A protein surface crowded with charges poses an awkward chemical problem. Water already solvates those groups well, so a binder must repay the cost of displacing it, while acids and bases sit close enough that approaching one often means approaching the other. Our target, a C_GCAxxG_C_C family protein from Desulfuromonas sp., presents such a surface, mostly on helices. The structures and binding effects here are computed rather than measured, and may be mistaken.

Target sequence: MKLFARWKRKKILADPGVDVAERAARLYDAGYNCAQAVLQANCPEVSDGLVEMADVFGGGIDDSKCLCGAVTGGTMALSLRGKKKKASMLVERFRQEYRTTCCKGLTARFEWNSKEHITNCRDMTARTAEMVAELLRE

Starting nanobody: DVQLQASGGGSVQAGGSLRLSCVASQNIDSMNSIGWYRQVPGSQRERVALITRNSITYAGSVEGRFTISRDNAKNSIYLQMNNLKPEDSAVYYCRAYNGDFYWGQGTQVTVSS

Computed backbone of the complex, before any changes:
């Protein structure tokens, strides 16, 4: 399982034809959690060790359902790029669009691990990766 | 597969206005998001204006000057661009997200000083 994700990771990160939102969505589909997907989409040279460290943020810190892993993965990406002071801007932009940073509020209308829940997380992962990329360029 | 056709680009002097249109081949009111992106050669595509399920967001550089709108009956979105600046020159693309990402063909906007 992890081996297949790593193989697909190389192909996804090497494809110059897709933007960061689509790259993050494809990483999520390949088996990475939202934090890992946002991090890698914005920092393709990130070490395997940091990707493994980001695993704990899945399901809002090991399924504790807060804080959203897409946001925490995004703050890791901002920090790696020397933009850690923009982490609060990421949180604010996310809250403006989604109203909360807590998974339980973001997914309250879905049954946990349903197709709708997974699709919602995929959508937020892709959009958050885009927010991070925008902040990195500002 | 969603097909998107963008139009309305052209050349205009700084301070002028243009209106872009994008027609989708499918119903746009069910989409997760739909909006306008732009690209200058050598750069990544950047969000200009995006309609999501709960919000409309703009790039900071266009806020107050550009307005995105939609007409669900015509499966279309529009971008009204006022007070255009030379830095707005780019190829403008529409993008739809409905489980997958779909891009229109670009329309060139050129703003001369």

Numbering runs sequentially along each chain, not by an antibody scheme. The nanobody uses both its framework and its CDR loops, with Tyr37, Arg47 and Arg95 engaging the target's Glu130 and Glu134. Each variant adds swaps to the current lead, the best design so far, and is compared with it.

## Position 50

Problem: What does L50N do in the starting nanobody's CDR2?

Solution: Predicted binding is much weaker. Leu50 rests against the target's Arg127, whereas the variant has no reliable placement. Arginine has a hydrocarbon stem, which probably suits leucine better than a small polar amide.

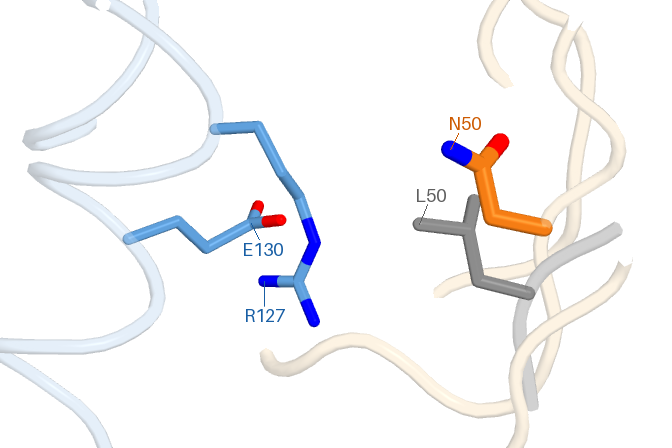
L50N near the target's Arg127 and Glu130, with the old side chain gray, the new one orange and target residues blue. Dashes in these pictures mark polar contacts in a single prediction; the description keeps to bonds found in a majority of the models.

## Across two loops

Problem: How does T52N+R95N+G99Y fare, spanning CDR2 and CDR3?

Solution: It ranks far lower, and its pose is uncertain. Originally, Thr52 grazes the target's Glu97, Arg95 forms a salt bridge with Glu130, and Gly99's backbone hydrogen-bonds to Arg122. Neutralizing Arg95 looks costly, but the swaps cannot be separated.

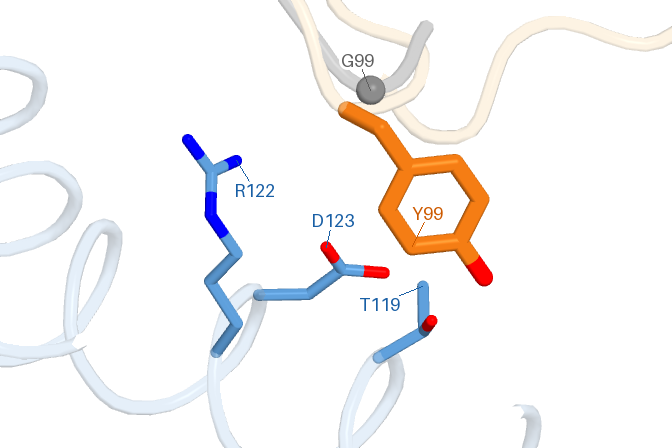
G99Y, overlaid on the earlier pose, near the target's Thr119, Arg122 and Asp123.

## A charge at 101

Problem: What follows from F101D in CDR3?

Solution: Computed binding goes down sharply. Phe101 lies against the target's Ala21 and Glu22; with aspartate, no convincing complex emerges. The swap removes a nonpolar ring and puts an acid near an acid, and either could hurt.

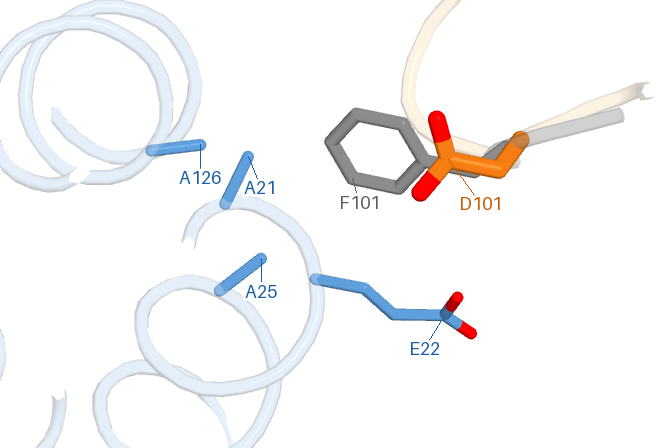
F101D, overlaid on the earlier pose, near the target's Ala21, Glu22, Ala25 and Ala126.

## Lysine, glycine and serine

Problem: What is the effect of T52K+S55G+Y97S?

Solution: By the model, this variant is far less likely to bind, and it finds no dependable pose. Thr52 and Ser55 only brush the target's Glu97, but Tyr97 hydrogen-bonds to Arg122 and Asp123 and leans on the latter. Losing that ring is a plausible, unisolated cause.

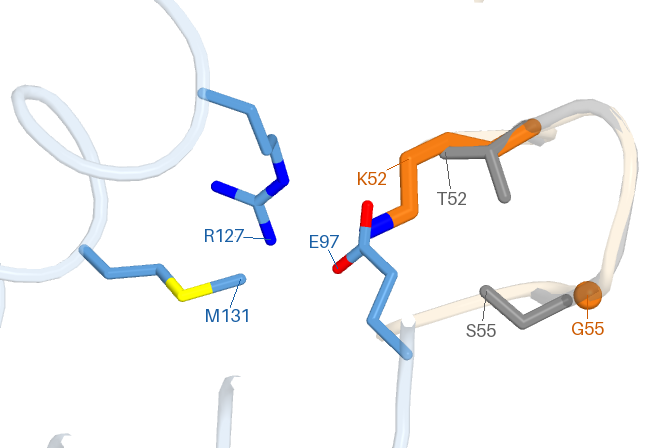
T52K+S55G, overlaid on the earlier pose, near the target's Glu97, Arg127 and Met131.

## Proline and hydroxyls

Problem: Where does L50P+G99S+F101Y land?

Solution: Far below the current lead, with its placement unresolved. It alters the residues touching the target's Arg127, Arg122 and Ala21/Glu22 all at once. Proline may also distort the backbone, though no single swap can be blamed.

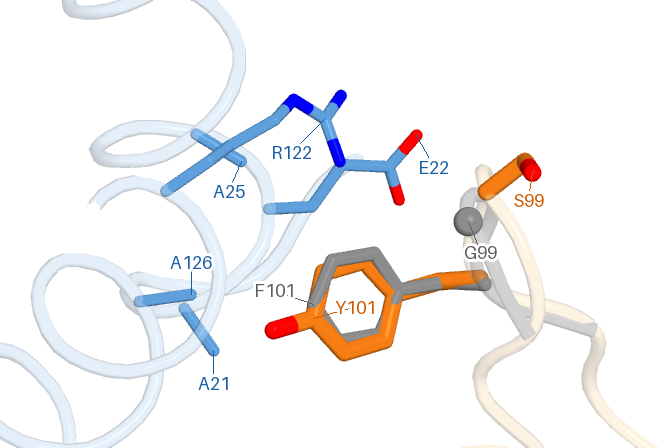
F101Y+G99S, overlaid on the earlier pose, near the target's Ala21, Glu22, Ala25, Arg122 and Ala126.

## Tyrosine at 101

Problem: What about F101Y alone?

Solution: It is predicted to bind much worse. Adding a hydroxyl to the ring that meets the target's Ala21 and Glu22 leaves no trustworthy pose. Together with the aspartate result, this suggests a spot that dislikes polar groups.

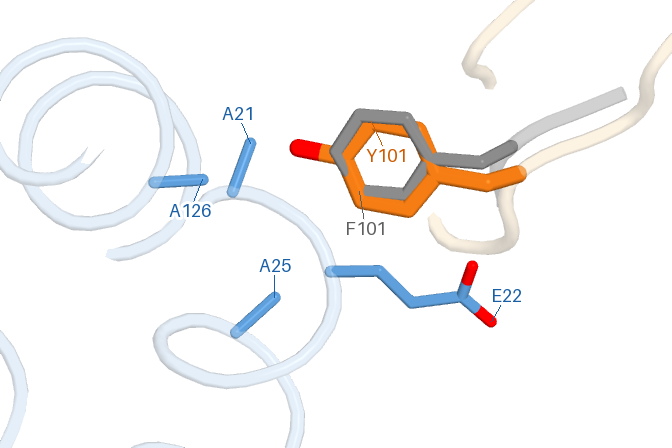
F101Y near the target's Ala21, Glu22, Ala25 and Ala126.

## Position 55

Problem: What happens with S55V in CDR2?

Solution: Predicted binding is stronger, and this becomes the current lead. Where serine skims the target's Glu97, valine packs against it, probably exploiting glutamate's nonpolar stem. The binder's Thr52 now hydrogen-bonds to Glu97 and touches Tyr98, and its Arg45 pairs with the target's Asp19, although Tyr97 loses its hydrogen bond to Asp123.

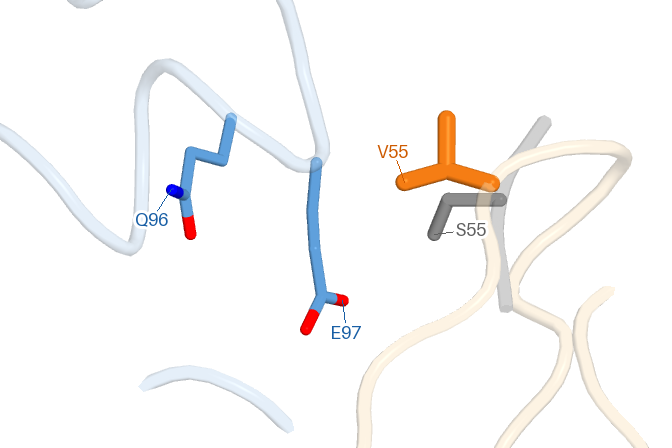
S55V near the target's Gln96 and Glu97.

## Leucine in CDR1

Problem: With Val55 in place, how does N32L perform?

Solution: It ranks lower. Asparagine and leucine both sit against the target's Asp123, so contact survives. Leucine, however, may shield the carboxylate from water without offering a polar partner.

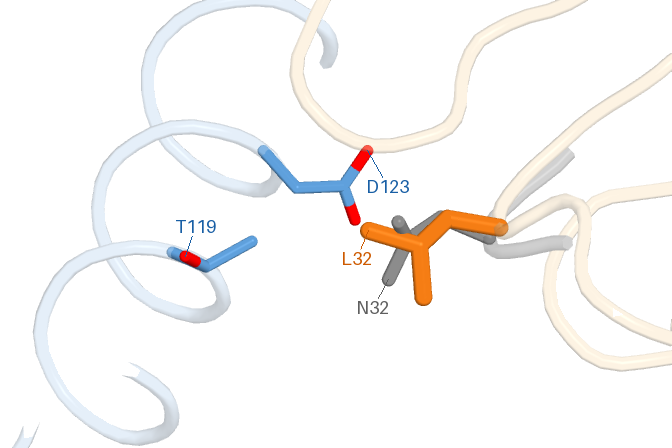
N32L near the target's Thr119 and Asp123.

## Smaller side chains and an amide

Problem: What comes of T52S+V55G+D100N?

Solution: Computed binding goes down. Ser52 gives up threonine's hydrogen bond to the target's Glu97 and its contact with Tyr98, while Gly55 loses valine's packing. Asn100 avoids aspartate's repulsion with the target's Glu22 but forfeits its salt bridge to Arg122. The binder's Asn54 reaches Tyr98, yet its Asn32, Arg45 and Leu50 lose contacts, suggesting a broadly looser fit.

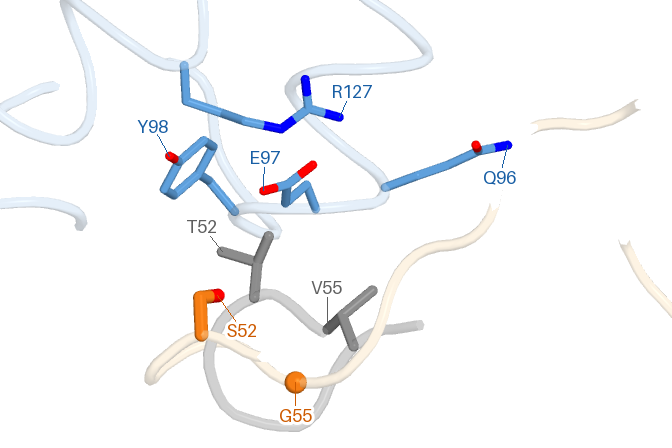
T52S+V55G near the target's Gln96, Glu97, Tyr98 and Arg127.

## Arginine at 97

Problem: How does V55S+T57G+Y97R compare?

Solution: It is predicted to bind far worse, with no credible pose. The swaps remove Val55 and Thr57, which both pack against the target's Glu97, along with Tyr97. Arginine there could pair with the target's Asp123 but might equally repel Arg122; this combination cannot tell us.

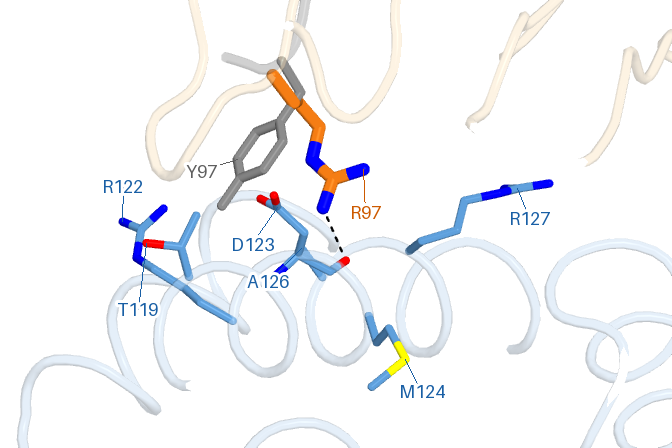
Y97R near the target's Thr119, Arg122, Asp123, Met124, Ala126 and Arg127.

## Like for like

Problem: What does the conservative set R53K+T57S+Y97F do?

Solution: The variant ranks much lower. Phe97 touches the target's Asp123 and Ala126 but cannot make tyrosine's hydrogen bond to Arg122. Lys53 escapes arginine's proximity to the target's Arg109, Ser57 loses threonine's packing on Glu97, and the binder's Thr52 lets go of Glu97 and Tyr98. The missing tyrosine hydroxyl is one suspect among several.

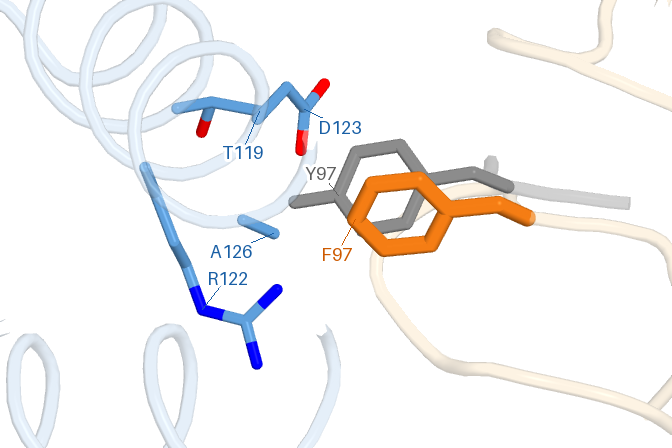
Y97F near the target's Thr119, Arg122, Asp123 and Ala126.

## A ring at 99

Problem: What is the result of G99W in CDR3?

Solution: The model finds it less likely to bind. Tryptophan retains glycine's backbone hydrogen bond to the target's Arg122 and adds packing against Thr119 and Arg122. The contacts do not explain the decline; perhaps the loop prefers glycine's conformational freedom.

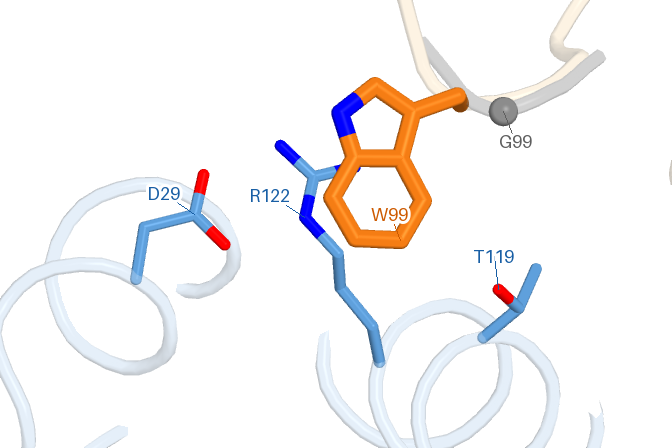
G99W near the target's Asp29, Thr119 and Arg122.

## Along CDR3

Problem: How does Y97R+G99L+F101D turn out?

Solution: Predicted binding is far weaker, and the model cannot settle on a pose. The variant replaces the residues holding the target's Arg122 and Asp123, plus the ring covering Ala21, Glu22 and Ala126. F101D is already very damaging alone in the starting design, so we learn little about its companions.

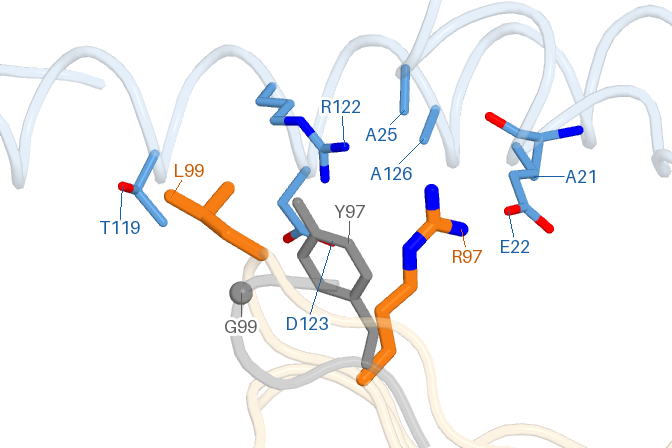
Y97R+G99L, overlaid on the earlier pose, near the target's Ala21, Glu22, Ala25, Thr119, Arg122, Asp123 and Ala126.

## Isoleucine at 52

Problem: What does T52I do to CDR2?

Solution: Computed binding drops steeply. Isoleucine packs against the target's Glu97 and Arg127, but threonine's hydrogen bond to Glu97 and contact with Tyr98 disappear. The binder's Tyr97 regains its bond to the target's Asp123, apparently too little to compensate. Position 52 seems to need threonine's polarity as well as its branched shape.

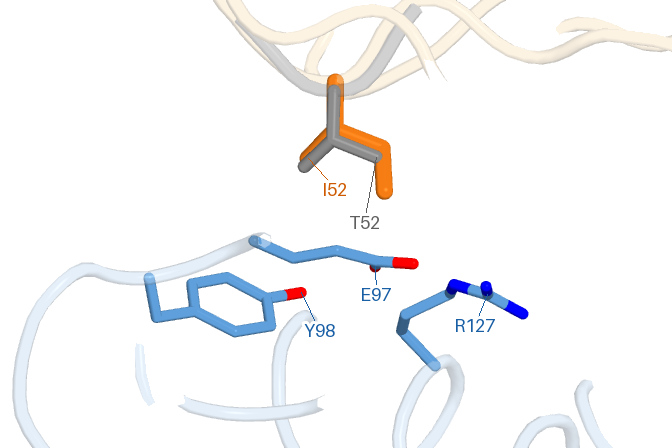
T52I near the target's Glu97, Tyr98 and Arg127.

## Lysine in CDR1

Problem: Where does N32K place the design?

Solution: It ranks higher and takes over as the current lead. Lysine keeps asparagine's packing against the target's Asp123 and adds a salt bridge, while the binder's Tyr97 recovers its hydrogen bond to that aspartate. The binder's Asp100 also stops crowding Glu22, but that happens with N32L too, so charge pairing is the likelier explanation.

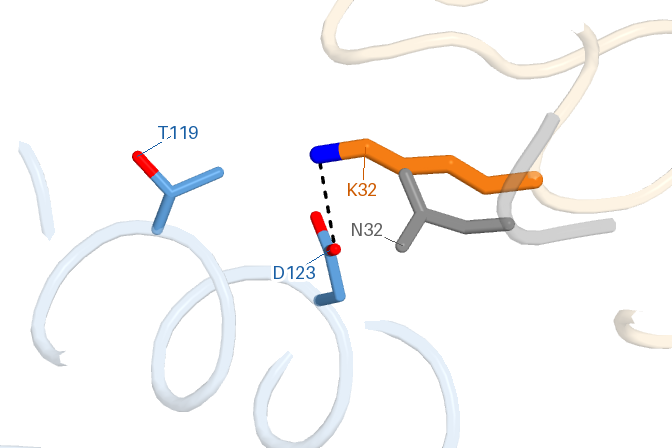
N32K near the target's Thr119 and Asp123.

## Positions 32, 55 and 100

Problem: What happens with K32N+V55S+D100N?

Solution: It is much less likely to bind, by the model. Asn32 offers the target's Asp123 a hydrogen bond in place of a salt bridge, Ser55 hardly reaches Glu97, and Thr52 loses its bond there. Neither residue at position 100 makes lasting contact. Undoing both earlier gains probably accounts for the fall.

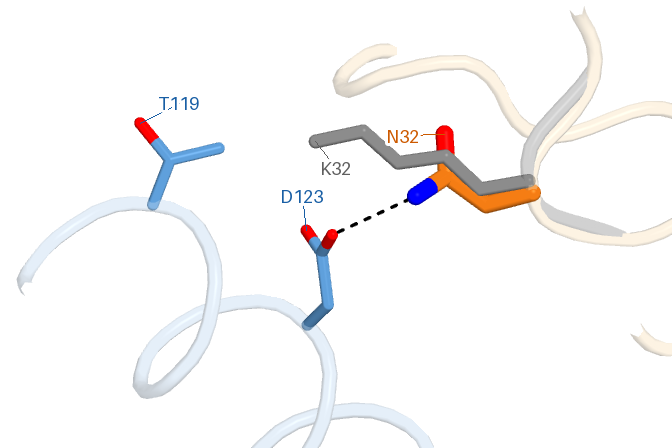
K32N near the target's Thr119 and Asp123.

## Around the edges

Problem: How does R53G+T57S+D100T fare?

Solution: It is predicted to bind better, and all three swaps carry forward. Gly53 removes a positive charge near the target's Arg109, which may ease repulsion. Ser57, like threonine, only grazes Glu97 and Arg127, and position 100 stays clear of the target. The binder's framework Glu46 newly packs against the target's Arg137. No swap can claim the credit individually.

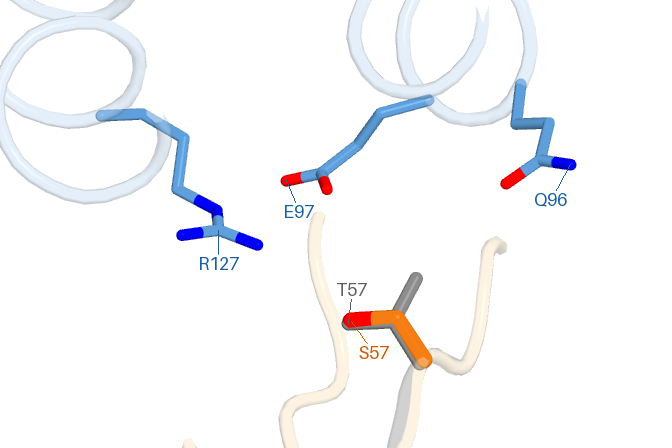
T57S near the target's Gln96, Glu97 and Arg127.

## Hydroxyls in CDR2

Problem: What is the outcome of T52S+V55S+S57T?

Solution: Predicted binding is much weaker. Ser52 preserves threonine's contacts with the target's Glu97, Ser55 keeps its packing and adds hydrogen bonds to the Gln96 and Glu97 backbone, and position 57 remains marginal. The local contacts therefore do not explain the loss. Farther away, the binder's Arg45 and Glu46 lose their salt bridges to Asp19 and Arg137, perhaps because the whole nanobody shifts.

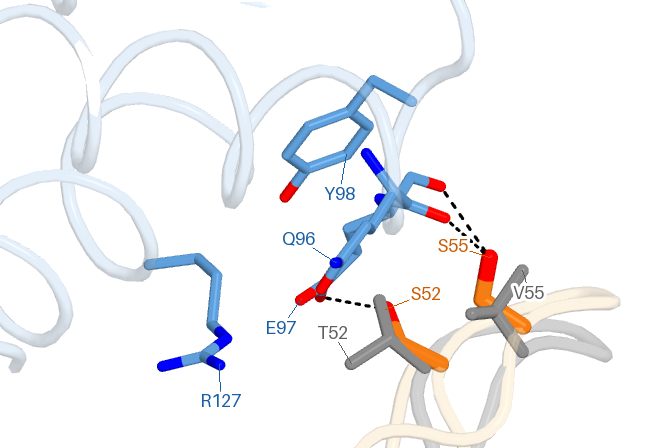
T52S+V55S near the target's Gln96, Glu97, Tyr98 and Arg127.

## What this target wants

The best design overall carries N32K+R53G+S55V+T57S+D100T. It ranks far higher than the start, and its predicted interface is confident.

Final nanobody: DVQLQASGGGSVQAGGSLRLSCVASQNIDSMKSIGWYRQVPGSQRERVALITGNVISYAGSVEGRFTISRDNAKNSIYLQMNNLKPEDSAVYYCRAYNGTFYWGQGTQVTVSS

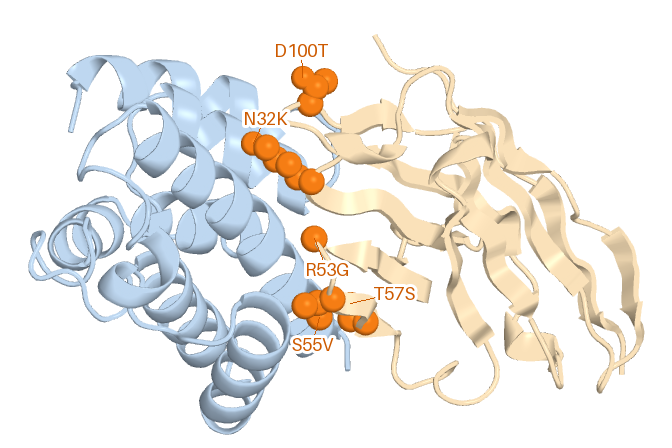
The final complex, with the target pale blue, the binder pale orange and side chains that differ from the start as orange spheres.

The predictions favor a binder that matches this surface's charges and covers the nonpolar parts between them. Lys32 supplies a positive partner for the target's Asp123. Tyr97 hydrogen-bonds to Arg122 and Asp123, and every variant replacing it ranks far lower, though always with other swaps present. Glycine suits position 99, which binds through its backbone in the model. Around the target's Glu97, the favored pairing is hydrogen-bonding Thr52 with nonpolar Val55. Leu50 against Arg127 and Phe101 against Ala21 and Glu22 provide further nonpolar cover.

The modelled interface also rests on the binder's Tyr37 and Arg95 at the target's Glu130, and on framework salt bridges from Arg45, Glu46 and Arg47 to Asp19, Arg137 and Glu134, respectively. None of these is tested alone. Positions 53, 57 and 100 accept small neutral residues as a set.

The predictions argue against polar replacements at 50 or 101, purely nonpolar side chains at 32 or 52, and bulk at 99. Extra contacts alone do not guarantee stronger predicted binding: each side chain has to suit the chemistry it faces and leave the rest of the interface in place.